Fitting a nanobody to a helical patch on a DjlA domain protein

A surface that mixes oily side chains with charged ones sets a binder two tasks: it must cover the nonpolar part closely and leave the polar groups with partners or with water. The site considered here, on a co-chaperone DjlA N-terminal domain-containing protein from Lachnospiraceae, posed this problem, with leucine, methionine and phenylalanine sharing its helices with lysine, arginine and acidic residues. All structures were computed, and all rankings reflected a model's assessment of each predicted interface rather than a measurement.

Target sequence: MFEQDYIMRVIKEMVRMLLKLLFHIDTESPTAEVLKGAEQKETLESLLDMVDDGNINEAENRVWELVSEKSPDALEVALLFYSCLNDKTDDFLAEHDFQREEIKEGLDRLVSEYGLGSLASVFLEDI

Starting nanobody: EVQLVESGGGLVQPGGSLTLSCAASGFTVSDYLMAWYRQAPGKKRELVAAIDIYGSTAYMDSVKGRFTISRDNAKNSVYLQMNSLRAEDTAVYYCARVPLYTEGGTSWGQGTLVTVSS

Residues were numbered sequentially along each chain, without an antibody numbering scheme. At the start, the binder's CDR3 loop lay against target residues Gly115, Leu116, Ser118 and Leu119, while CDR2 met Met17, Lys20, Leu21 and His24. CDR1 and the framework added further contacts. Each mutant was made from the current lead, initially this starting design, and compared with it.

Serine in place of the binder's Asp52, in CDR2, ranked about level with the start. The aspartate had only grazed target Lys20, Leu21 and His24. The mutant docked differently, with serine just reaching target Val122 and Asp126, so the tie said little about local chemistry. Aspartate was retained.

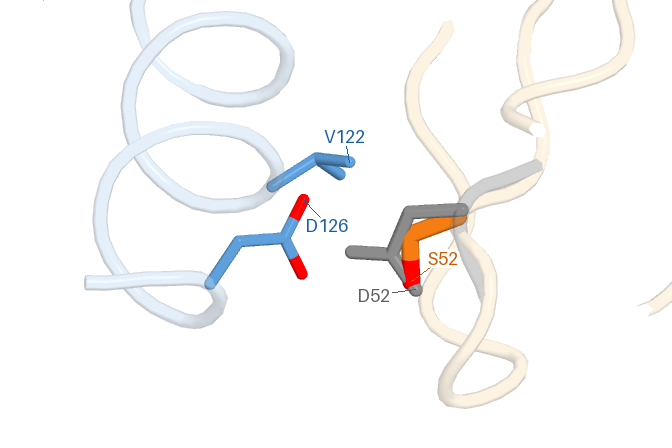
Serine (orange) in place of Asp52 (gray), with target Val122 and Asp126 (blue) and the old binder laid onto the new pose. The close-ups each come from a single predicted structure, whose polar contacts are dashed; only those that persist from model to model count as bonds in the text.

Isoleucine in place of Leu33, in CDR1, ranked far lower. Leucine had rested against target Leu21 and Leu119, whereas the mutant could not be placed reliably. The two side chains are isomers, which suggested a problem of shape: isoleucine branches one carbon closer to the backbone.

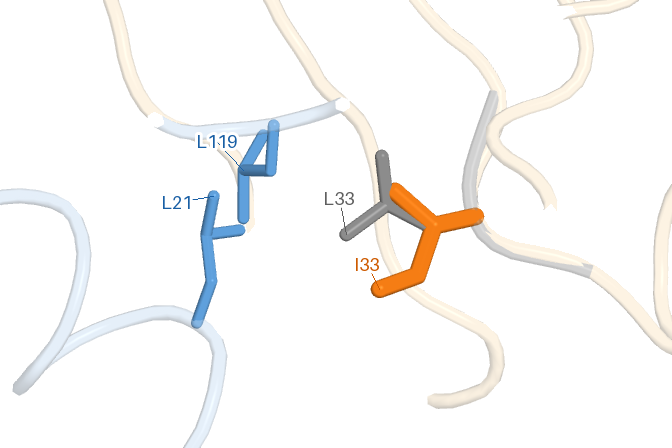
Isoleucine in place of Leu33, laid onto the earlier pose beside target Leu21 and Leu119.

With serine in place of Tyr54, in CDR2, the mutant ranked higher and became the current lead. The tyrosine had leaned on target His24, which serine scarcely reached. Elsewhere, binder Lys44 gained a salt bridge to target Asp126, and binder Leu33 lost its contact with target Leu119. Removing the bulky ring may have let the whole nanobody settle more favorably.

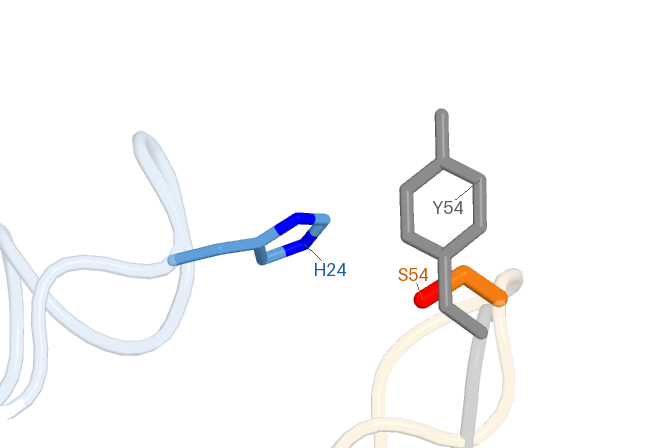
Serine in place of Tyr54, with target His24.

Glycine in place of Pro99, in CDR3, ranked far below this new lead. Proline had sat against target Ser118, and without it no dependable complex emerged. Proline restricts the backbone while glycine frees it, so the loop may have lost a shape it needed.

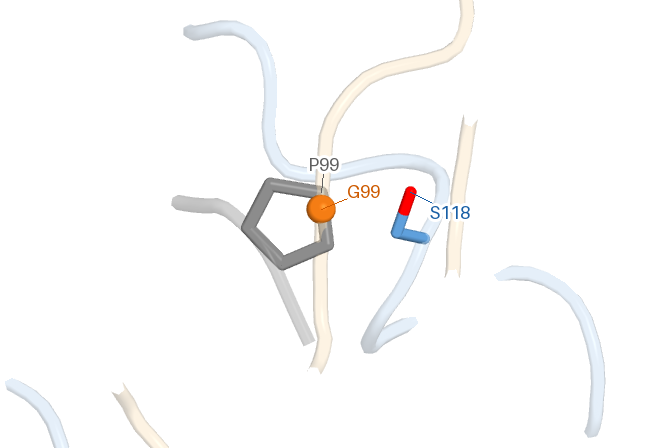
Glycine in place of Pro99, laid onto the earlier pose beside target Ser118.

Isoleucine in place of Leu100, also in CDR3, left the ranking essentially unchanged. Either side chain covered target Leu116 and Leu119, and binder Leu33 regained its contact with Leu119. This part of the nonpolar surface apparently accepted both branching patterns. The lead kept its leucine.

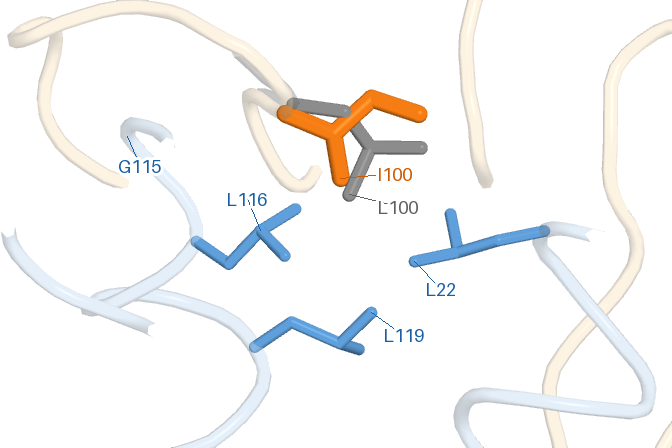
Isoleucine in place of Leu100, with target Leu22, Gly115, Leu116 and Leu119.

The mutant with valine in place of Tyr101 ranked much lower. This CDR3 tyrosine had nestled against target Leu22 and Leu116 while its main chain hydrogen bonded to that of Gly115. Valine held no consistent contact, and the binder adopted another pose. Although hydrophobic, valine was probably too short to cover the same surface.

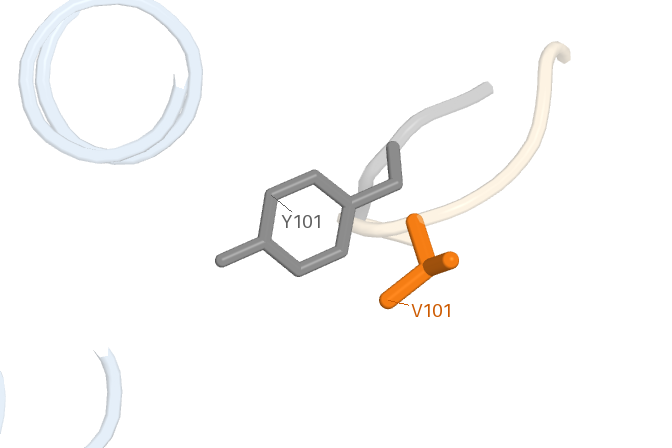
Valine in place of Tyr101, with the old binder laid onto the new pose and no target residue near enough to draw.

Serine in place of Pro99 ranked far lower. The proline's contact with target Ser118 gave way to a complex too uncertain to interpret. Serine has a side chain and is less flexible than glycine, yet it also fared badly, pointing toward a need for the proline ring itself.

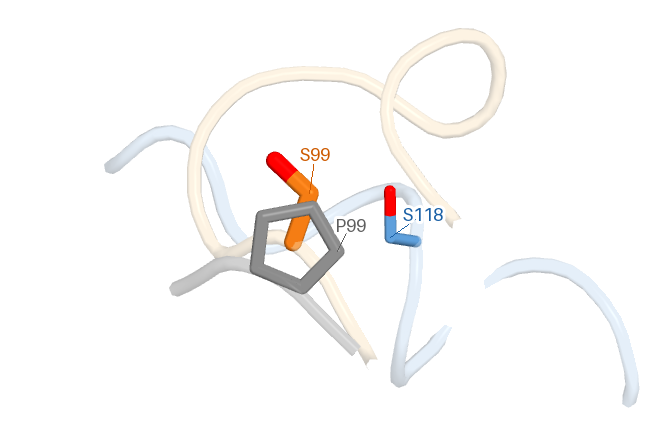
Serine in place of Pro99, laid onto the earlier pose beside target Ser118.

Glycine in place of Ser56, in CDR2, ranked alongside the lead and was not carried forward. Serine had hydrogen bonded to target Lys20, whereas glycine merely brushed Lys20 and Leu21. A hydrogen bond that the lead made from binder Asp52 to target His24 also disappeared. These bonds seemed to offer little net benefit, perhaps because water could satisfy the same groups.

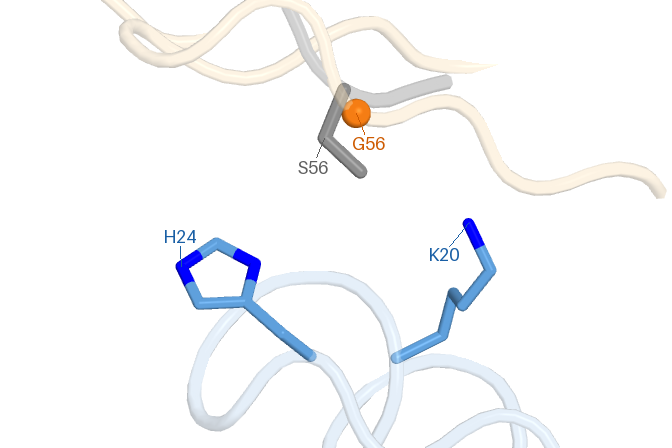
Glycine in place of Ser56, with target Lys20 and His24.

Leucine in place of Asp52 sent the ranking far lower. The hydrogen bond to target His24 was gone, and the binder shifted so that leucine lay against target Val122 and Asp126. Serine here had also changed the pose, though without penalty and in an earlier lead, so leucine's bulk or oiliness was a likelier cause than the loss of charge alone.

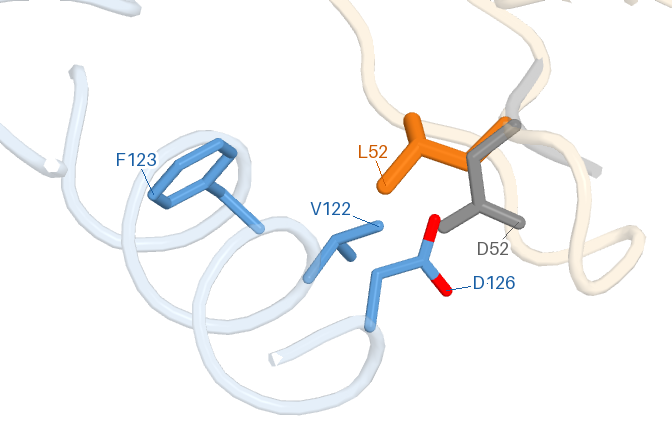
Leucine in place of Asp52, with target Val122, Phe123 and Asp126 and the old binder laid onto the new pose.

Histidine in place of Thr102, in CDR3, ranked lower. Threonine had joined target Gly115 through a hydrogen bond between their backbones. Histidine bonded to the backbone of target Glu113 and Gly115 and pressed against Tyr114 and Gly115, while binder Leu33 again reached target Leu119. However, the binder lost both the salt bridge from Lys44 to target Asp126 and the backbone hydrogen bond from Gly104 to target Ser118. The local gains may have cost a better fit elsewhere.

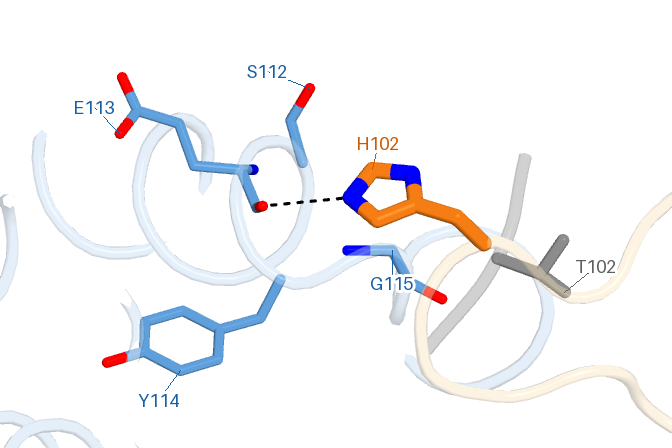
Histidine in place of Thr102, with target Ser112, Glu113, Tyr114 and Gly115.

With phenylalanine in place of Leu100, the design ranked far lower. Leucine had fitted against target Leu116 and Leu119, but the mutant had no trustworthy docking. Since isoleucine had been tolerated, the likely limit was space, with the aromatic ring too large or too rigid for it.

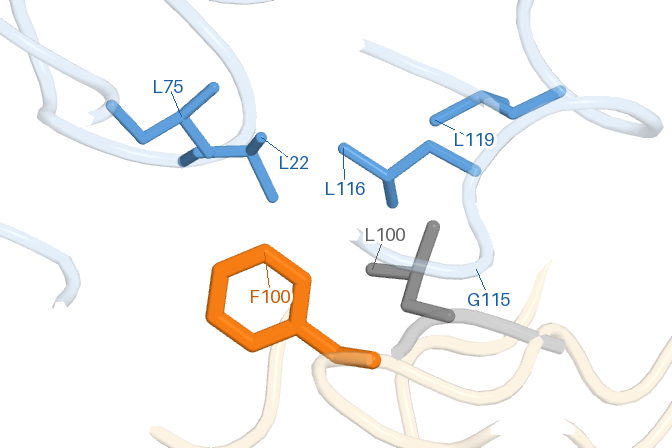
Phenylalanine in place of Leu100, with target Leu22, Leu75, Gly115, Leu116 and Leu119.

Glutamate in place of Thr57, in CDR2, ranked about the same, so threonine stayed. Its backbone had hydrogen bonded to target Lys20, which glutamate hardly touched despite their opposite charges. Binder Tyr59 gained a backbone hydrogen bond to target Arg16, while binder Lys44 lost its salt bridge. These changes may have roughly cancelled.

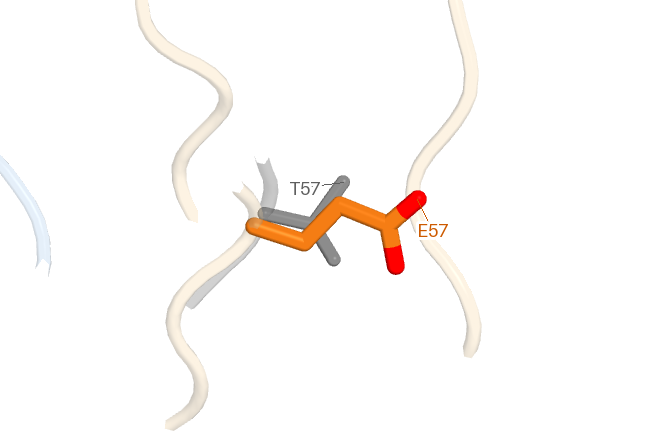
Glutamate in place of Thr57, with no target residue near enough to draw.

Leucine in place of Tyr101 ranked far below the lead. Where tyrosine had engaged target Leu22, Gly115 and Leu116, the mutant yielded no reliable arrangement. Taken with the valine result, this suggested that hydrophobicity alone was insufficient and that tyrosine's reach or flat ring mattered.

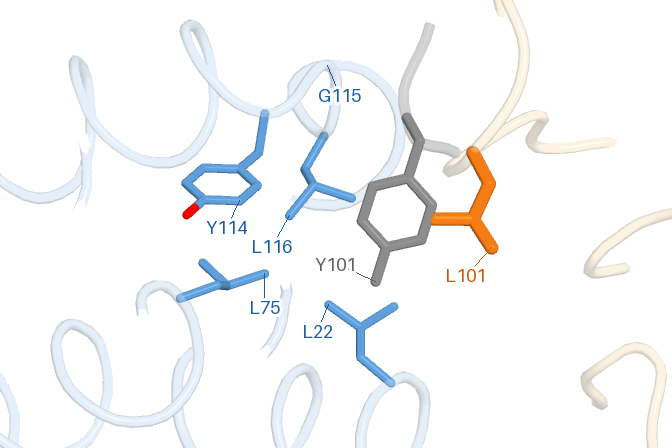
Leucine in place of Tyr101, laid onto the earlier pose beside target Leu22, Leu75, Tyr114, Gly115 and Leu116.

Tyrosine in place of Pro99 ranked much lower. No convincing pose showed what replaced the proline's contact with target Ser118. Tiny, polar and aromatic replacements had now all fared badly, consistent with proline shaping the loop.

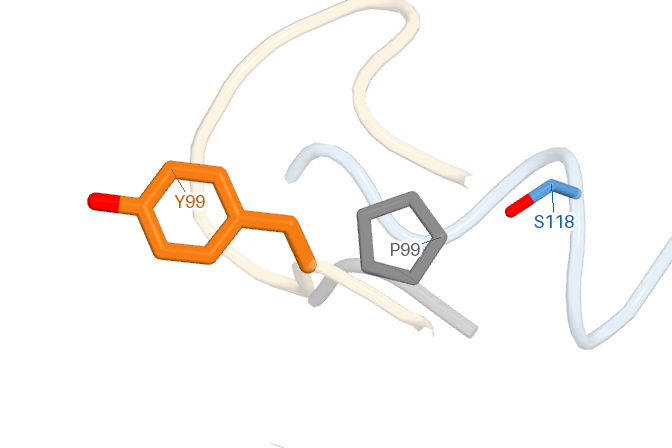
Tyrosine in place of Pro99, with target Ser118.

Threonine in place of Ser54 made no real difference to the ranking, and serine remained. Both sat at the edge of contact with target His24. This CDR2 position seemed to suit either small hydroxyl side chain better than the original tyrosine.

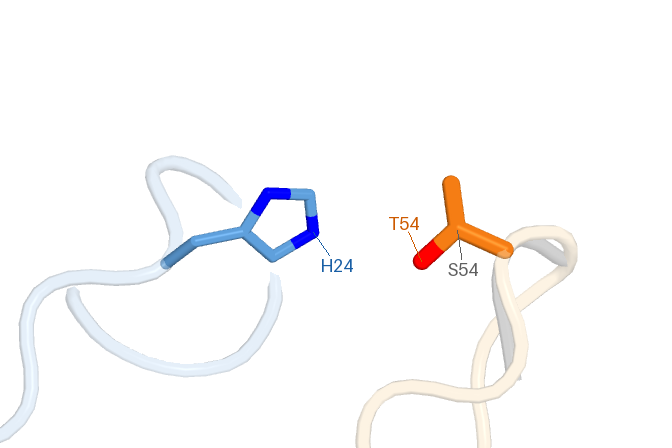
Threonine in place of Ser54, with target His24.

Aspartate in place of Gly105, in CDR3, ranked far lower. Glycine had only skimmed target Ser118, and aspartate made no lasting contact, so the contacts did not explain so large a fall. Possibly the loop needed glycine's backbone freedom or could not accommodate a charge there.

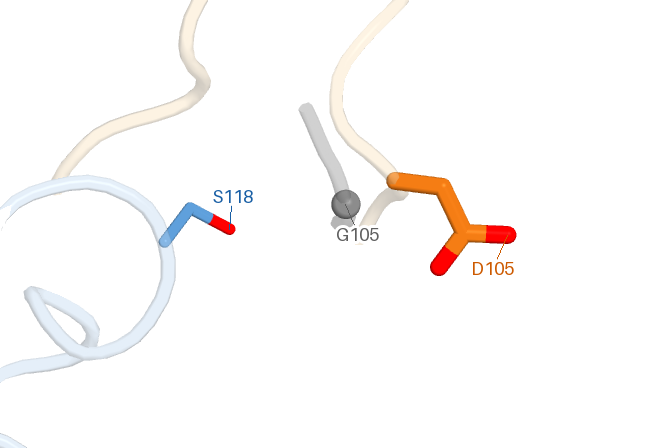
Aspartate in place of Gly105, with target Ser118.

Valine in place of Ser56 ranked higher, making this mutant the current lead. The hydrogen bond to target Lys20 was exchanged for packing against Lys20 and His24, and binder Tyr59 gained a backbone hydrogen bond to target Arg16. Lysine carries its charge on a long hydrocarbon stem, which a nonpolar neighbor can cover. Because removing the hydroxyl with glycine had been neutral, the added packing was a plausible source of the gain.

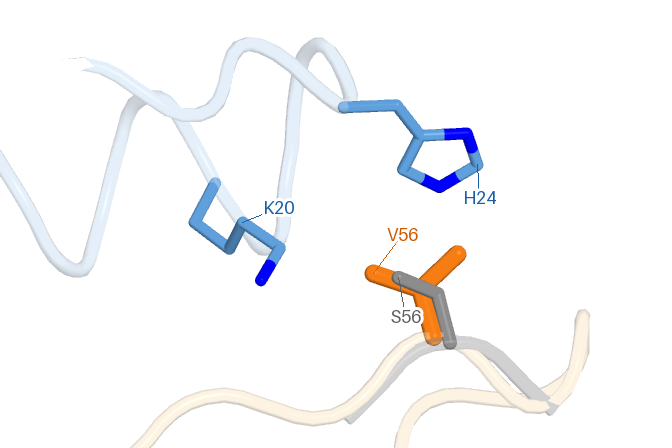
Valine in place of Ser56, with target Lys20 and His24.

Isoleucine in place of Leu100, now in the lead carrying Val56, ranked on a par with it. Contacts with target Leu116 and Leu119 were preserved, as they had been earlier, and leucine was kept.

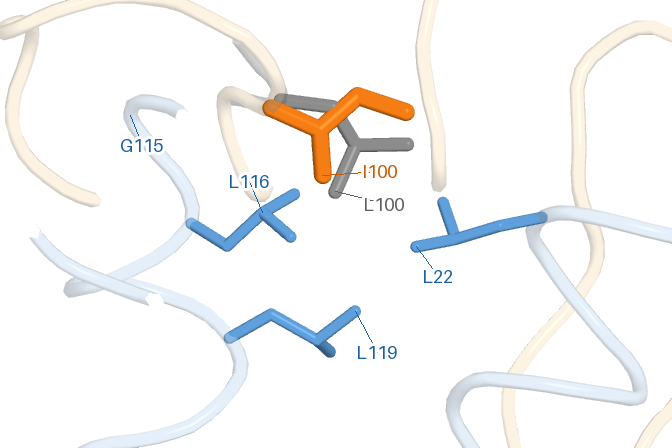
Isoleucine in place of Leu100, with target Leu22, Gly115, Leu116 and Leu119.

The best design overall carried two CDR2 substitutions, serine in place of Tyr54 and valine in place of Ser56. It ranked far higher than the start, and its interface was predicted with confidence.

Its sequence: EVQLVESGGGLVQPGGSLTLSCAASGFTVSDYLMAWYRQAPGKKRELVAAIDISGVTAYMDSVKGRFTISRDNAKNSVYLQMNSLRAEDTAVYYCARVPLYTEGGTSWGQGTLVTVSS

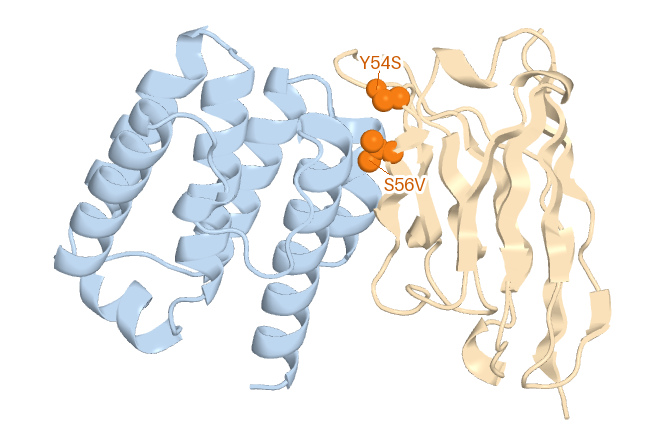
The whole final complex, with the target pale blue, the binder pale orange, and the substituted Ser54 and Val56 side chains as orange spheres.

The predictions favored a binder with a closely fitted CDR3: Pro99 against target Ser118, leucine or isoleucine at position 100 over target Leu116 and Leu119, and Tyr101 against target Leu22 and Leu116. They also favored keeping binder Thr102, with its backbone bond to target Gly115, along with Gly105 and, in CDR1, Leu33 against target Leu21. In CDR2 they preferred serine or threonine at position 54 and a compact nonpolar valine at 56, beside target Lys20 and His24, with aspartate at 52 preserving the pose. The framework supported these loops, covering target Met17 and Phe123 with Leu47 and Met60 and forming salt bridges through Lys44, Asp61 and Lys64, although none of those positions was varied.

For predicted binding, the changes to avoid were replacing Pro99, trading Tyr101 for a smaller aliphatic residue, and introducing isoleucine at 33, leucine at 52, phenylalanine at 100, histidine at 102 or aspartate at 105. Across this site, the predictions appeared to reward side chains of fitting size and shape more than hydrophobicity or extra contacts alone.